Biochemist: The target is an imelysin family protein from Mesorhizobium.

Target sequence: MGKAGRFAAQWASPGPDNPLYRDGSEAVTELMGAFINGLELVRDQRLKSFFGASPDEDKPKQAIYWRSGLTGAALAANLDGMNRLFQASNLGDALPKDERWIADSIEIQLVNGVAAAREASGPATEVLADSKRRAALEHFQLITSSLSNLFGTRLSGAFGLTAGFSSLDGD

Starting binder: NNKELYKLFFDLQRFLYINADDENRDKIAKEYGDSPVPKFEDEEEFLEFMKKALKKFGLEESYEDFVKEFLR

Computed backbone of the complex, before any changes:
Amino acid sequence: MGKAGRFAAQWASPGPDNPLYRDGSEAVTELMGAFINGLELVRDQRLKSFFGASPDEDKPKQAIYWRSGLTGAALAANLDGMNRLFQASNLGDALPKDERWIADSIEIQLVNGVAAAREASGPATEVLADSKRRAALEHFQLITSSLSNLFGTRLSGAFGLTAGFSSLDGD
Amino acid sequence: NNKELYKLFFDLQRFLYINADDENRDKIAKEYGDSPVPKFEDEEEFLEFMKKALKKFGLEESYEDFVKEFLR
């Protein structure tokens, strides 16, 4: 929270005319990394810890809040927070008109992901045993993969940053 | 306007995934997770894209179900 607040203040006046921020690309690079790392946390740690490739591989007791039924709400809060940060960043306004579909798609998929996570309501054991709620988690997983592409390839590519994020993944 | 067509593309992605058999479901997940969002000039172009996508995955008879749910 403190780092995000200070990052937002630094973001307020990027550009070559600001002596504190001589190159706005550093701020964009750090913000892009935050989105990409946040999606990896959601998908690879928060979701895949309990959500298997098939019901036989599910591990419901590894879900955060699995007893209280707040697992879906936590996943939804993660994506809702990303959407609020993305809108506050104004990165979409920095895109050329012919690339603004990227920002629109990011917002749409973040909203869709929040909705899918909310459909997966209830204790993790009941969610994973219910075909409709498990399908909502499958949809959520698809959305997080789509968002990883939208941020990591499309948005990063539009700002000239794709090579750096490959290095961050150790790929 | 264009934003609504992008929403329909993602609705189609979900629709294909939910209604496909197991083999095609994995393929849809990989293709539509990584695919660029097409630029559609209007609803007619989206509908042509949708018909091709439904045919590709053997879901031609679901065309009217999609239209009823998401376009009406």
């Amino acid at each position: 929270m403190g780092k995000a607040g200070r990052f937002a203040a630094q973001w307020a006046s990027p550009g070559p005319d600001n002596p504190l921020y001589r190159d706005g690309s550093e701020a964009v690079t750090e913000l892009m990394g935050a989105f990409i790392n946040g999606l990896e946390l959601v998908r690879d740690q928060r979701l895949k810890s309990f959500f298997g490739a098939s019901p036989d591989e599910d591990k419901p007791k590894q879900a955060i809040y699995w007893r209280s039924g707040l697992t879906g709400a936590a996943l939804a809060a993660n994506l809702d927070g990303m959407n609020r940060l993305f809108q506050a960043s104004n990165l979409g306004d920095a895109l050329p008109k012919d690339e603004r579909w990227i920002a629109d798609s990011i917002e749409i998929q973040l909203v869709n992901g929040v909705a899918a996570a909310r459909e997966a309501s209830g204790p993790a054991t009941e969610v994973l045993a219910d075909s409709k709620r498990r399908a909502a988690l499958e949809h959520f997983q698809l959305i997080t993969s789509s968002l990883s592409n939208l941020f990591g390839t499309r948005l990063s590519g539009a700002f000239g940053l794709t090579a750096g994020f490959s290095s961050l993944d150790g790929d | 306007n264009n934003k609504e067509l992008y929403k329909l593309f993602f609705d189609l992605q979900r629709f294909l995934y939910i209604n496909a058999d197991d083999e095609n479901r994995d393929k849809i997940a990989k293709e539509y997770g990584d695919s660029p969002v097409p630029k559609f000039e209007d609803e007619e172009e989206f509908l042509e894209f949708m018909k091709k996508a439904l045919k590709k995955f053997g879901l031609e008879e679901s065309y009217e179900d999609f239209v009823k749910e998401f376009l009406r």

Structural biologist: Every structure and change in binding here comes from a model's predictions, not from measurement.

Biochemist: The first trial is p.Lys7Phe, in the binder's first helix. What happens?

Structural biologist: Lys7 rests against target Ile108. With the mutation, predicted affinity is far lower, and the model cannot place the binder reliably. A rigid ring may not fit where a flexible chain does.

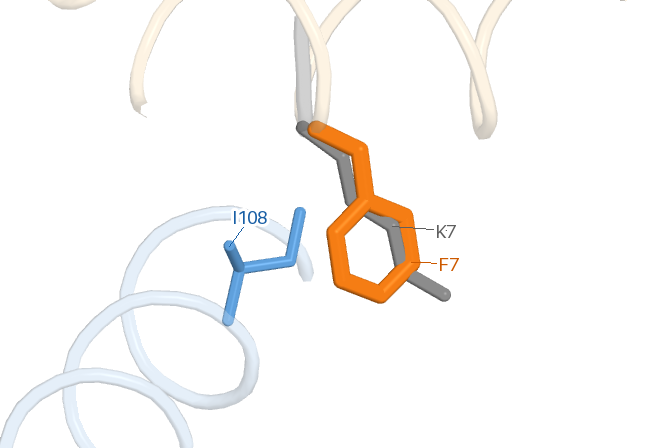
Binder p.Lys7Phe beside target Ile108, with the old side chain gray, the new one orange and target residues blue. Dashes in these pictures mark polar contacts in a single prediction; the text counts only contacts that most of the models share.

Biochemist: What about p.Phe10Val with p.Asp34Leu?

Structural biologist: Phe10, in the first helix, contacts target Ser105, Ile108 and Gln109; Asp34, in the second, grazes target Asn149 and Arg154. Computed binding goes down sharply, with no dependable complex. Losing either the ring or the charge could be responsible.

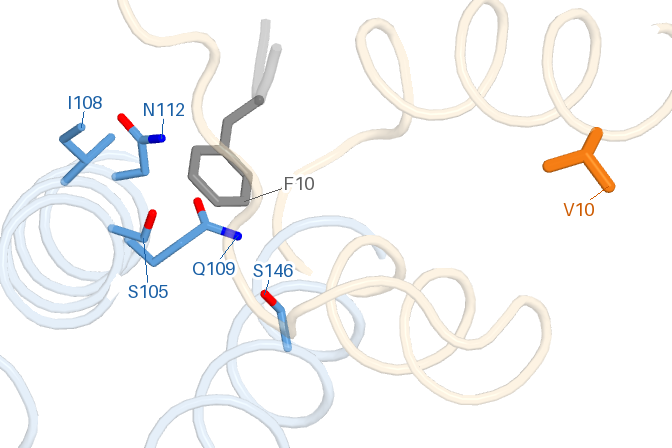
Binder p.Phe10Val with target Ser105, Ile108 and Gln109.

Biochemist: And p.Arg14Met with p.Val37Thr?

Structural biologist: Arg14, in the first helix, forms a salt bridge with target Glu119 and touches His139. Loop residue Val37 meets target Trp101. The pair is expected to hurt badly, leaving the binder's placement uncertain. One mutation removes a charge and the other makes a greasy contact polar; their effects cannot be separated.

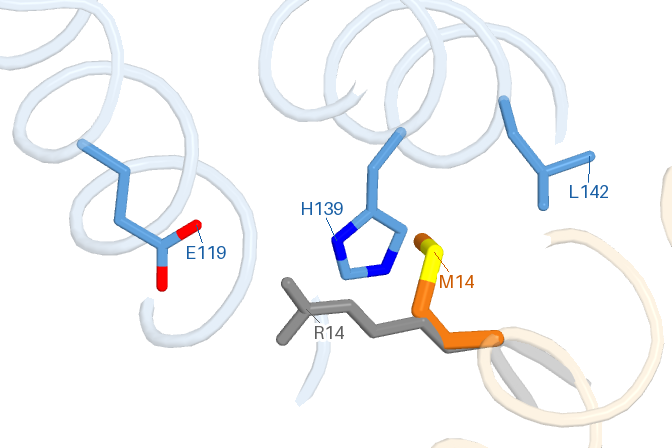
Binder p.Arg14Met with target Glu119, His139 and Leu142.

Biochemist: How does p.Lys3Phe fare?

Structural biologist: Lys3, early in the first helix, lies against target Asp104 and Ile108 and pairs with Glu107. Predicted affinity is higher, making this the running best. Phe3 contacts Ile108, so covering that hydrophobic side chain seems to be worth more than the salt bridge.

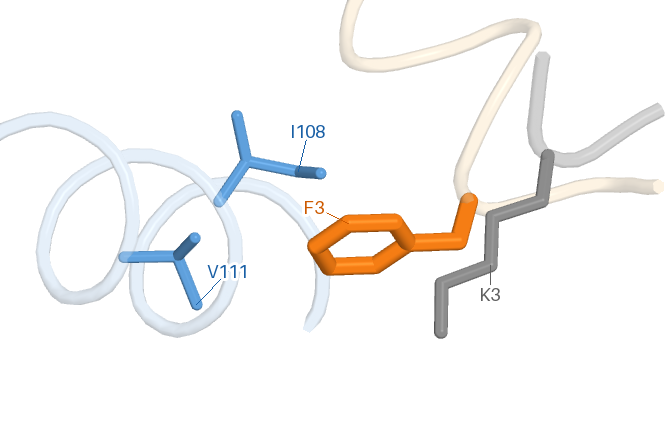
Binder p.Lys3Phe with target Ile108 and Val111.

Biochemist: With Phe3 in place, what does p.Ala29Leu do?

Structural biologist: Ala29, in the second helix, only brushes target Leu142. Computed binding goes down. Leu29 reaches target Gln141 and Leu142, but the binder shifts. Its Val37 gains contacts with target Leu150 and Arg154, while its Tyr32 loses a hydrogen bond to target His139. The extra bulk probably displaces the helix.

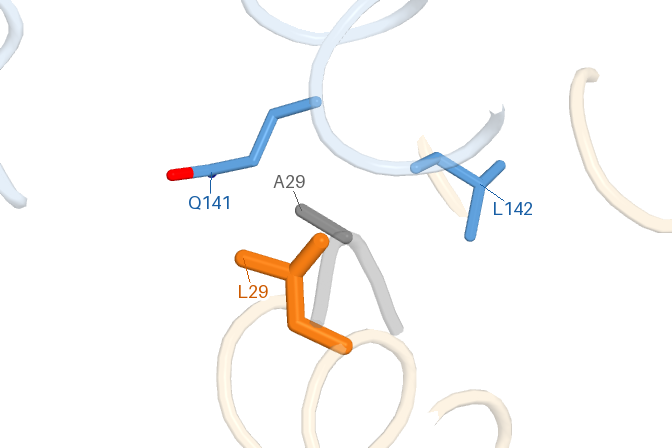
Binder p.Ala29Leu with target Gln141 and Leu142.

Biochemist: What about p.Asp34Leu alone?

Structural biologist: In the running best, Asp34 hydrogen-bonds to target Asn149 and forms a salt bridge with Arg154. The mutation is expected to hurt greatly, and no reliable arrangement emerges. Leucine can make neither side-chain interaction, which suggests this polar patch needs the carboxylate.

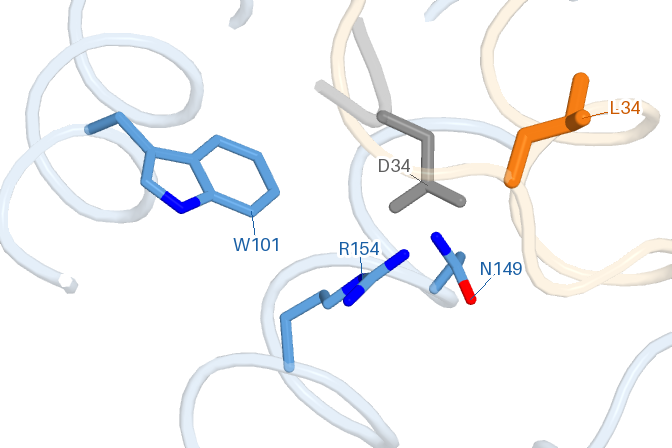
Binder p.Asp34Leu with target Trp101, Asn149 and Arg154.

Biochemist: Next is p.Phe3Leu with p.Arg14His.

Structural biologist: Phe3 sits on target Ile108, and Arg14 now lies against target His139, hydrogen-bonding to it. Predicted affinity is much lower. Leu3 touches target Asp104 and Ile108, and His14 still meets His139, but the binder moves and neither its residue 14 nor Tyr32 keeps a hydrogen bond to His139. Either smaller side chain might unsettle it.

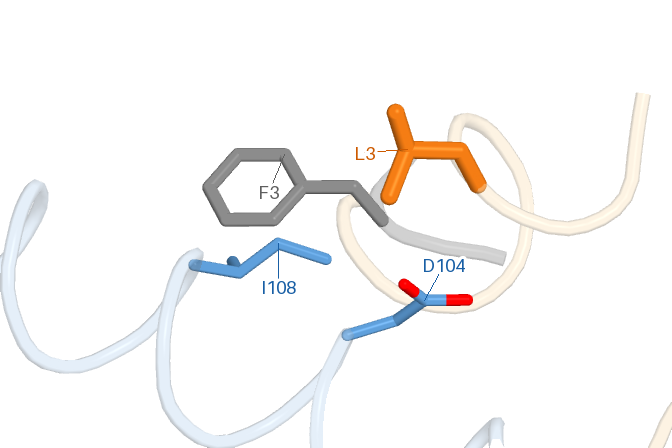
Binder p.Phe3Leu with target Asp104 and Ile108.

Biochemist: And p.Phe10Thr?

Structural biologist: Phe10 spans target Ser105, Ile108 and Gln109. Computed binding drops steeply, and the model finds no convincing complex. Threonine, like the valine tried earlier, is short and branched, and probably cannot fill the ring's space.

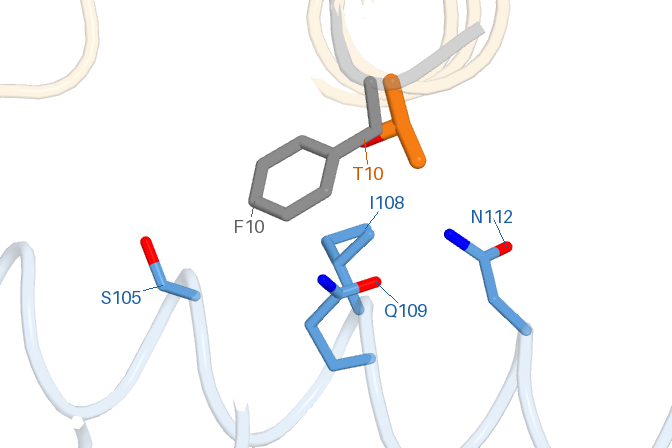
Binder p.Phe10Thr with target Ser105, Ile108 and Gln109.

Biochemist: What comes of p.Tyr32His with p.Ser35Phe?

Structural biologist: Tyr32, in the second helix, hydrogen-bonds to target Gln109 and His139, contacts Leu142 and Ile143, and bonds to Ser146 through its backbone. Loop residue Ser35 skims target Trp101 and Ser105. Predicted affinity is lower. In the shifted complex, His32 just reaches target Asn149, Phe35 finds no consistent partner, and binder Tyr17 loses its hydrogen bond to target Glu138. Losing tyrosine's network is a plausible cause, though Phe35 may contribute.

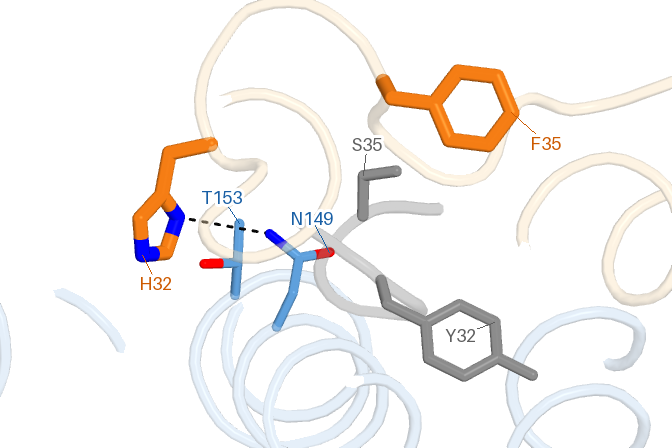
Binder p.Tyr32His and p.Ser35Phe with target Asn149 and Thr153.

Biochemist: How about p.Ala29Val?

Structural biologist: Ala29 has only that light contact with target Leu142. Valine is expected to hurt severely, with no trustworthy placement. Both larger residues do worse than alanine, suggesting limited room, and valine's branching also suits a helix poorly.

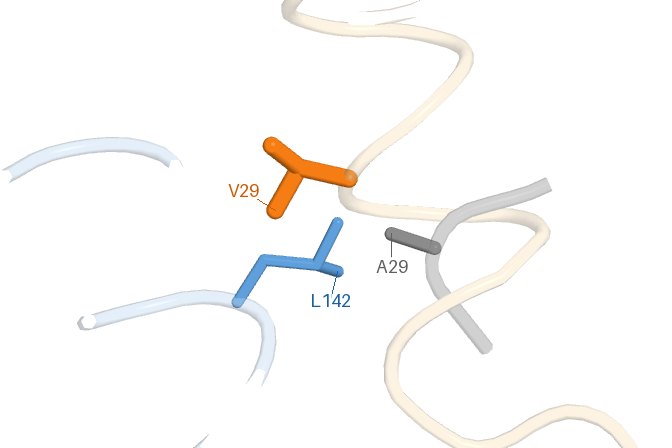
Binder p.Ala29Val beside target Leu142.

Biochemist: And p.Phe3Tyr together with p.Arg14Ser?

Structural biologist: Phe3 covers target Ile108, while Arg14 bonds to target His139. Computed binding goes down a long way. Tyr3 contacts target Asp104 and Ile108, and Ser14 keeps a hydrogen bond to His139. However, the binder shifts, losing hydrogen bonds from its Tyr17 to target Glu138 and from its Tyr32 to target Gln109 and His139. Those distant losses may matter, but neither mutation can be singled out.

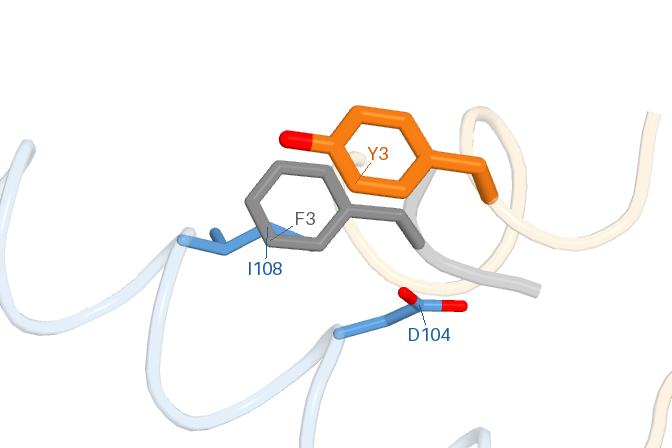
Binder p.Phe3Tyr with target Asp104 and Ile108.

Biochemist: What does p.Gly33Ala do?

Structural biologist: Gly33, in the second helix, makes a backbone hydrogen bond to target Ser105. Predicted affinity is higher, and this becomes the running best. Ala33 settles against target Ser145 instead. Its methyl probably adds a snug contact, and alanine may also steady the helix.

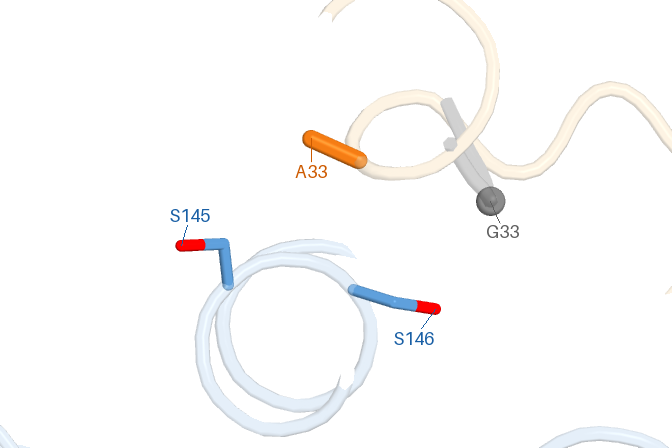
Binder p.Gly33Ala with target Ser145 and Ser146.

Biochemist: Carrying Phe3 and Ala33, what about p.Tyr17Lys with p.Pro36Gln?

Structural biologist: Tyr17, in the first helix, hydrogen-bonds to target Glu138 and leans on Leu142. Loop residue Pro36 grazes target Arg154. Together the mutations are expected to hurt substantially, and the complex becomes uncertain. Lysine could in principle pair with Glu138, but it lacks the ring's packing surface; replacing proline may also loosen the loop.

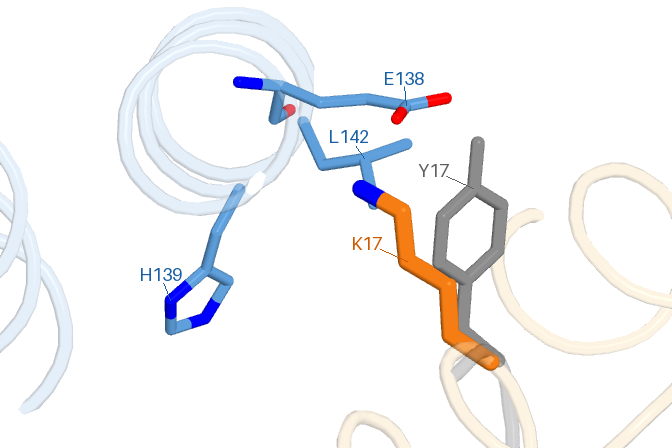
Binder p.Tyr17Lys with target Glu138, His139 and Leu142.

Biochemist: What happens with the reversion p.Phe3Lys?

Structural biologist: Phe3 now lies across target Asp104, Glu107 and Ile108. Computed binding goes down. Lys3 restores the salt bridge to Glu107, and binder Pro36 gains contacts with target Trp101 and Arg154, but binder Ser35 loses its hold on target Ser146 and Leu150. Again, the ring appears more useful than the charge.

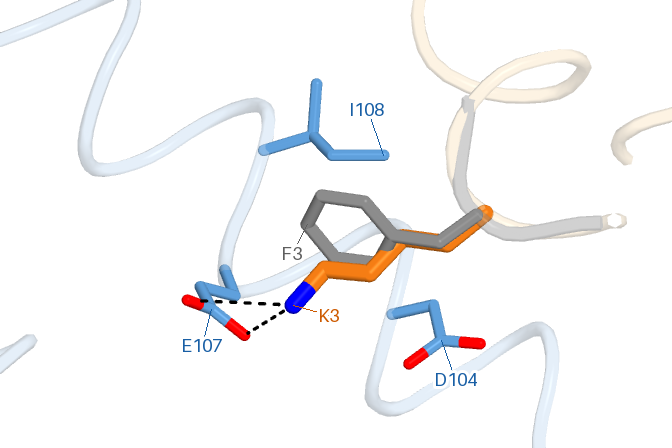
Binder p.Phe3Lys with target Asp104, Glu107 and Ile108.

Biochemist: And p.Tyr6Ala?

Structural biologist: Tyr6, in the first helix, rests on target Trp101 and Asp104. Predicted affinity is far lower. Ala6 only brushes target Ser105 and Ile108. Binder Tyr17 also loses its bond to target Glu138, and binder Tyr32 its packing against target Ser146. The ring likely helps seat the whole binder.

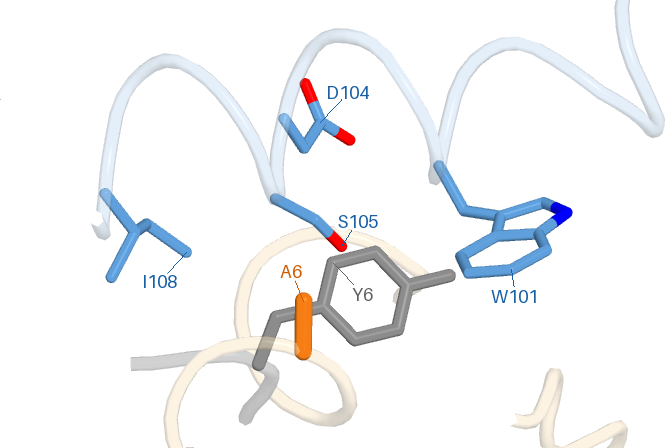
Binder p.Tyr6Ala with target Trp101, Asp104, Ser105 and Ile108.

Biochemist: How about p.Arg14Tyr with p.Pro36Glu?

Structural biologist: Arg14 touches and hydrogen-bonds to target His139, and Pro36 lightly meets target Arg154. The pair is expected to help, and becomes the running best. Tyr14 contacts target His139 and Leu142, while Glu36 lies against Arg154. Binder Phe10 loses contact with target Ile108, and binder Tyr32 its bond to His139. Broader aromatic packing or an acid near arginine could outweigh those losses, but neither mutation is tested alone.

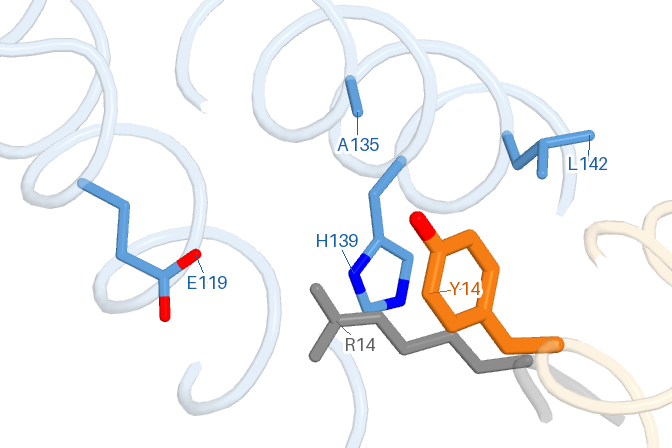
Binder p.Arg14Tyr with target Glu119, Ala135, His139 and Leu142.

Biochemist: Which design is best overall?

Structural biologist: That one, carrying p.Lys3Phe, p.Arg14Tyr, p.Gly33Ala and p.Pro36Glu. Its predicted affinity is far higher than the starting binder's, and the model is confident in its interface.

Final binder: NNFELYKLFFDLQYFLYINADDENRDKIAKEYADSEVPKFEDEEEFLEFMKKALKKFGLEESYEDFVKEFLR

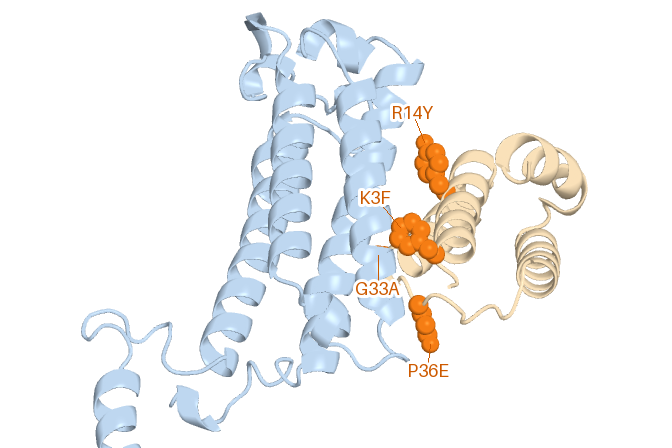
The final complex, with the target pale blue, the binder pale orange and side chains differing from the start as orange spheres.

Biochemist: So what does this target want from a binder?

Structural biologist: The predictions favor an aromatic face on the binder's first helix: Phe3 over target Ile108, Tyr6 on target Trp101 and Phe10 against target Ser105 and Gln109. Tyr14 and Tyr17 extend that face to target Leu142, although neither is tested separately. Position 7 prefers lysine to phenylalanine, so rings do not suit every site.

On the second helix, the predictions favor alanine at 29 and 33 and an aspartate at 34 facing target Arg154. In the best design, binder Tyr32 bonds to target Gln109 and covers Leu142 and Ile143, while binder Arg25 pairs with target Glu138. In the loop, Ser35 bonds to target Ser146, Glu36 meets target Arg154, Val37 touches target Trp101, and Lys39 bonds to the backbone of target Asp98.

The predictions argue against shrinking the binder's rings at 6 and 10, enlarging Ala29, making position 34 hydrophobic, or trading Phe3 for a lysine salt bridge.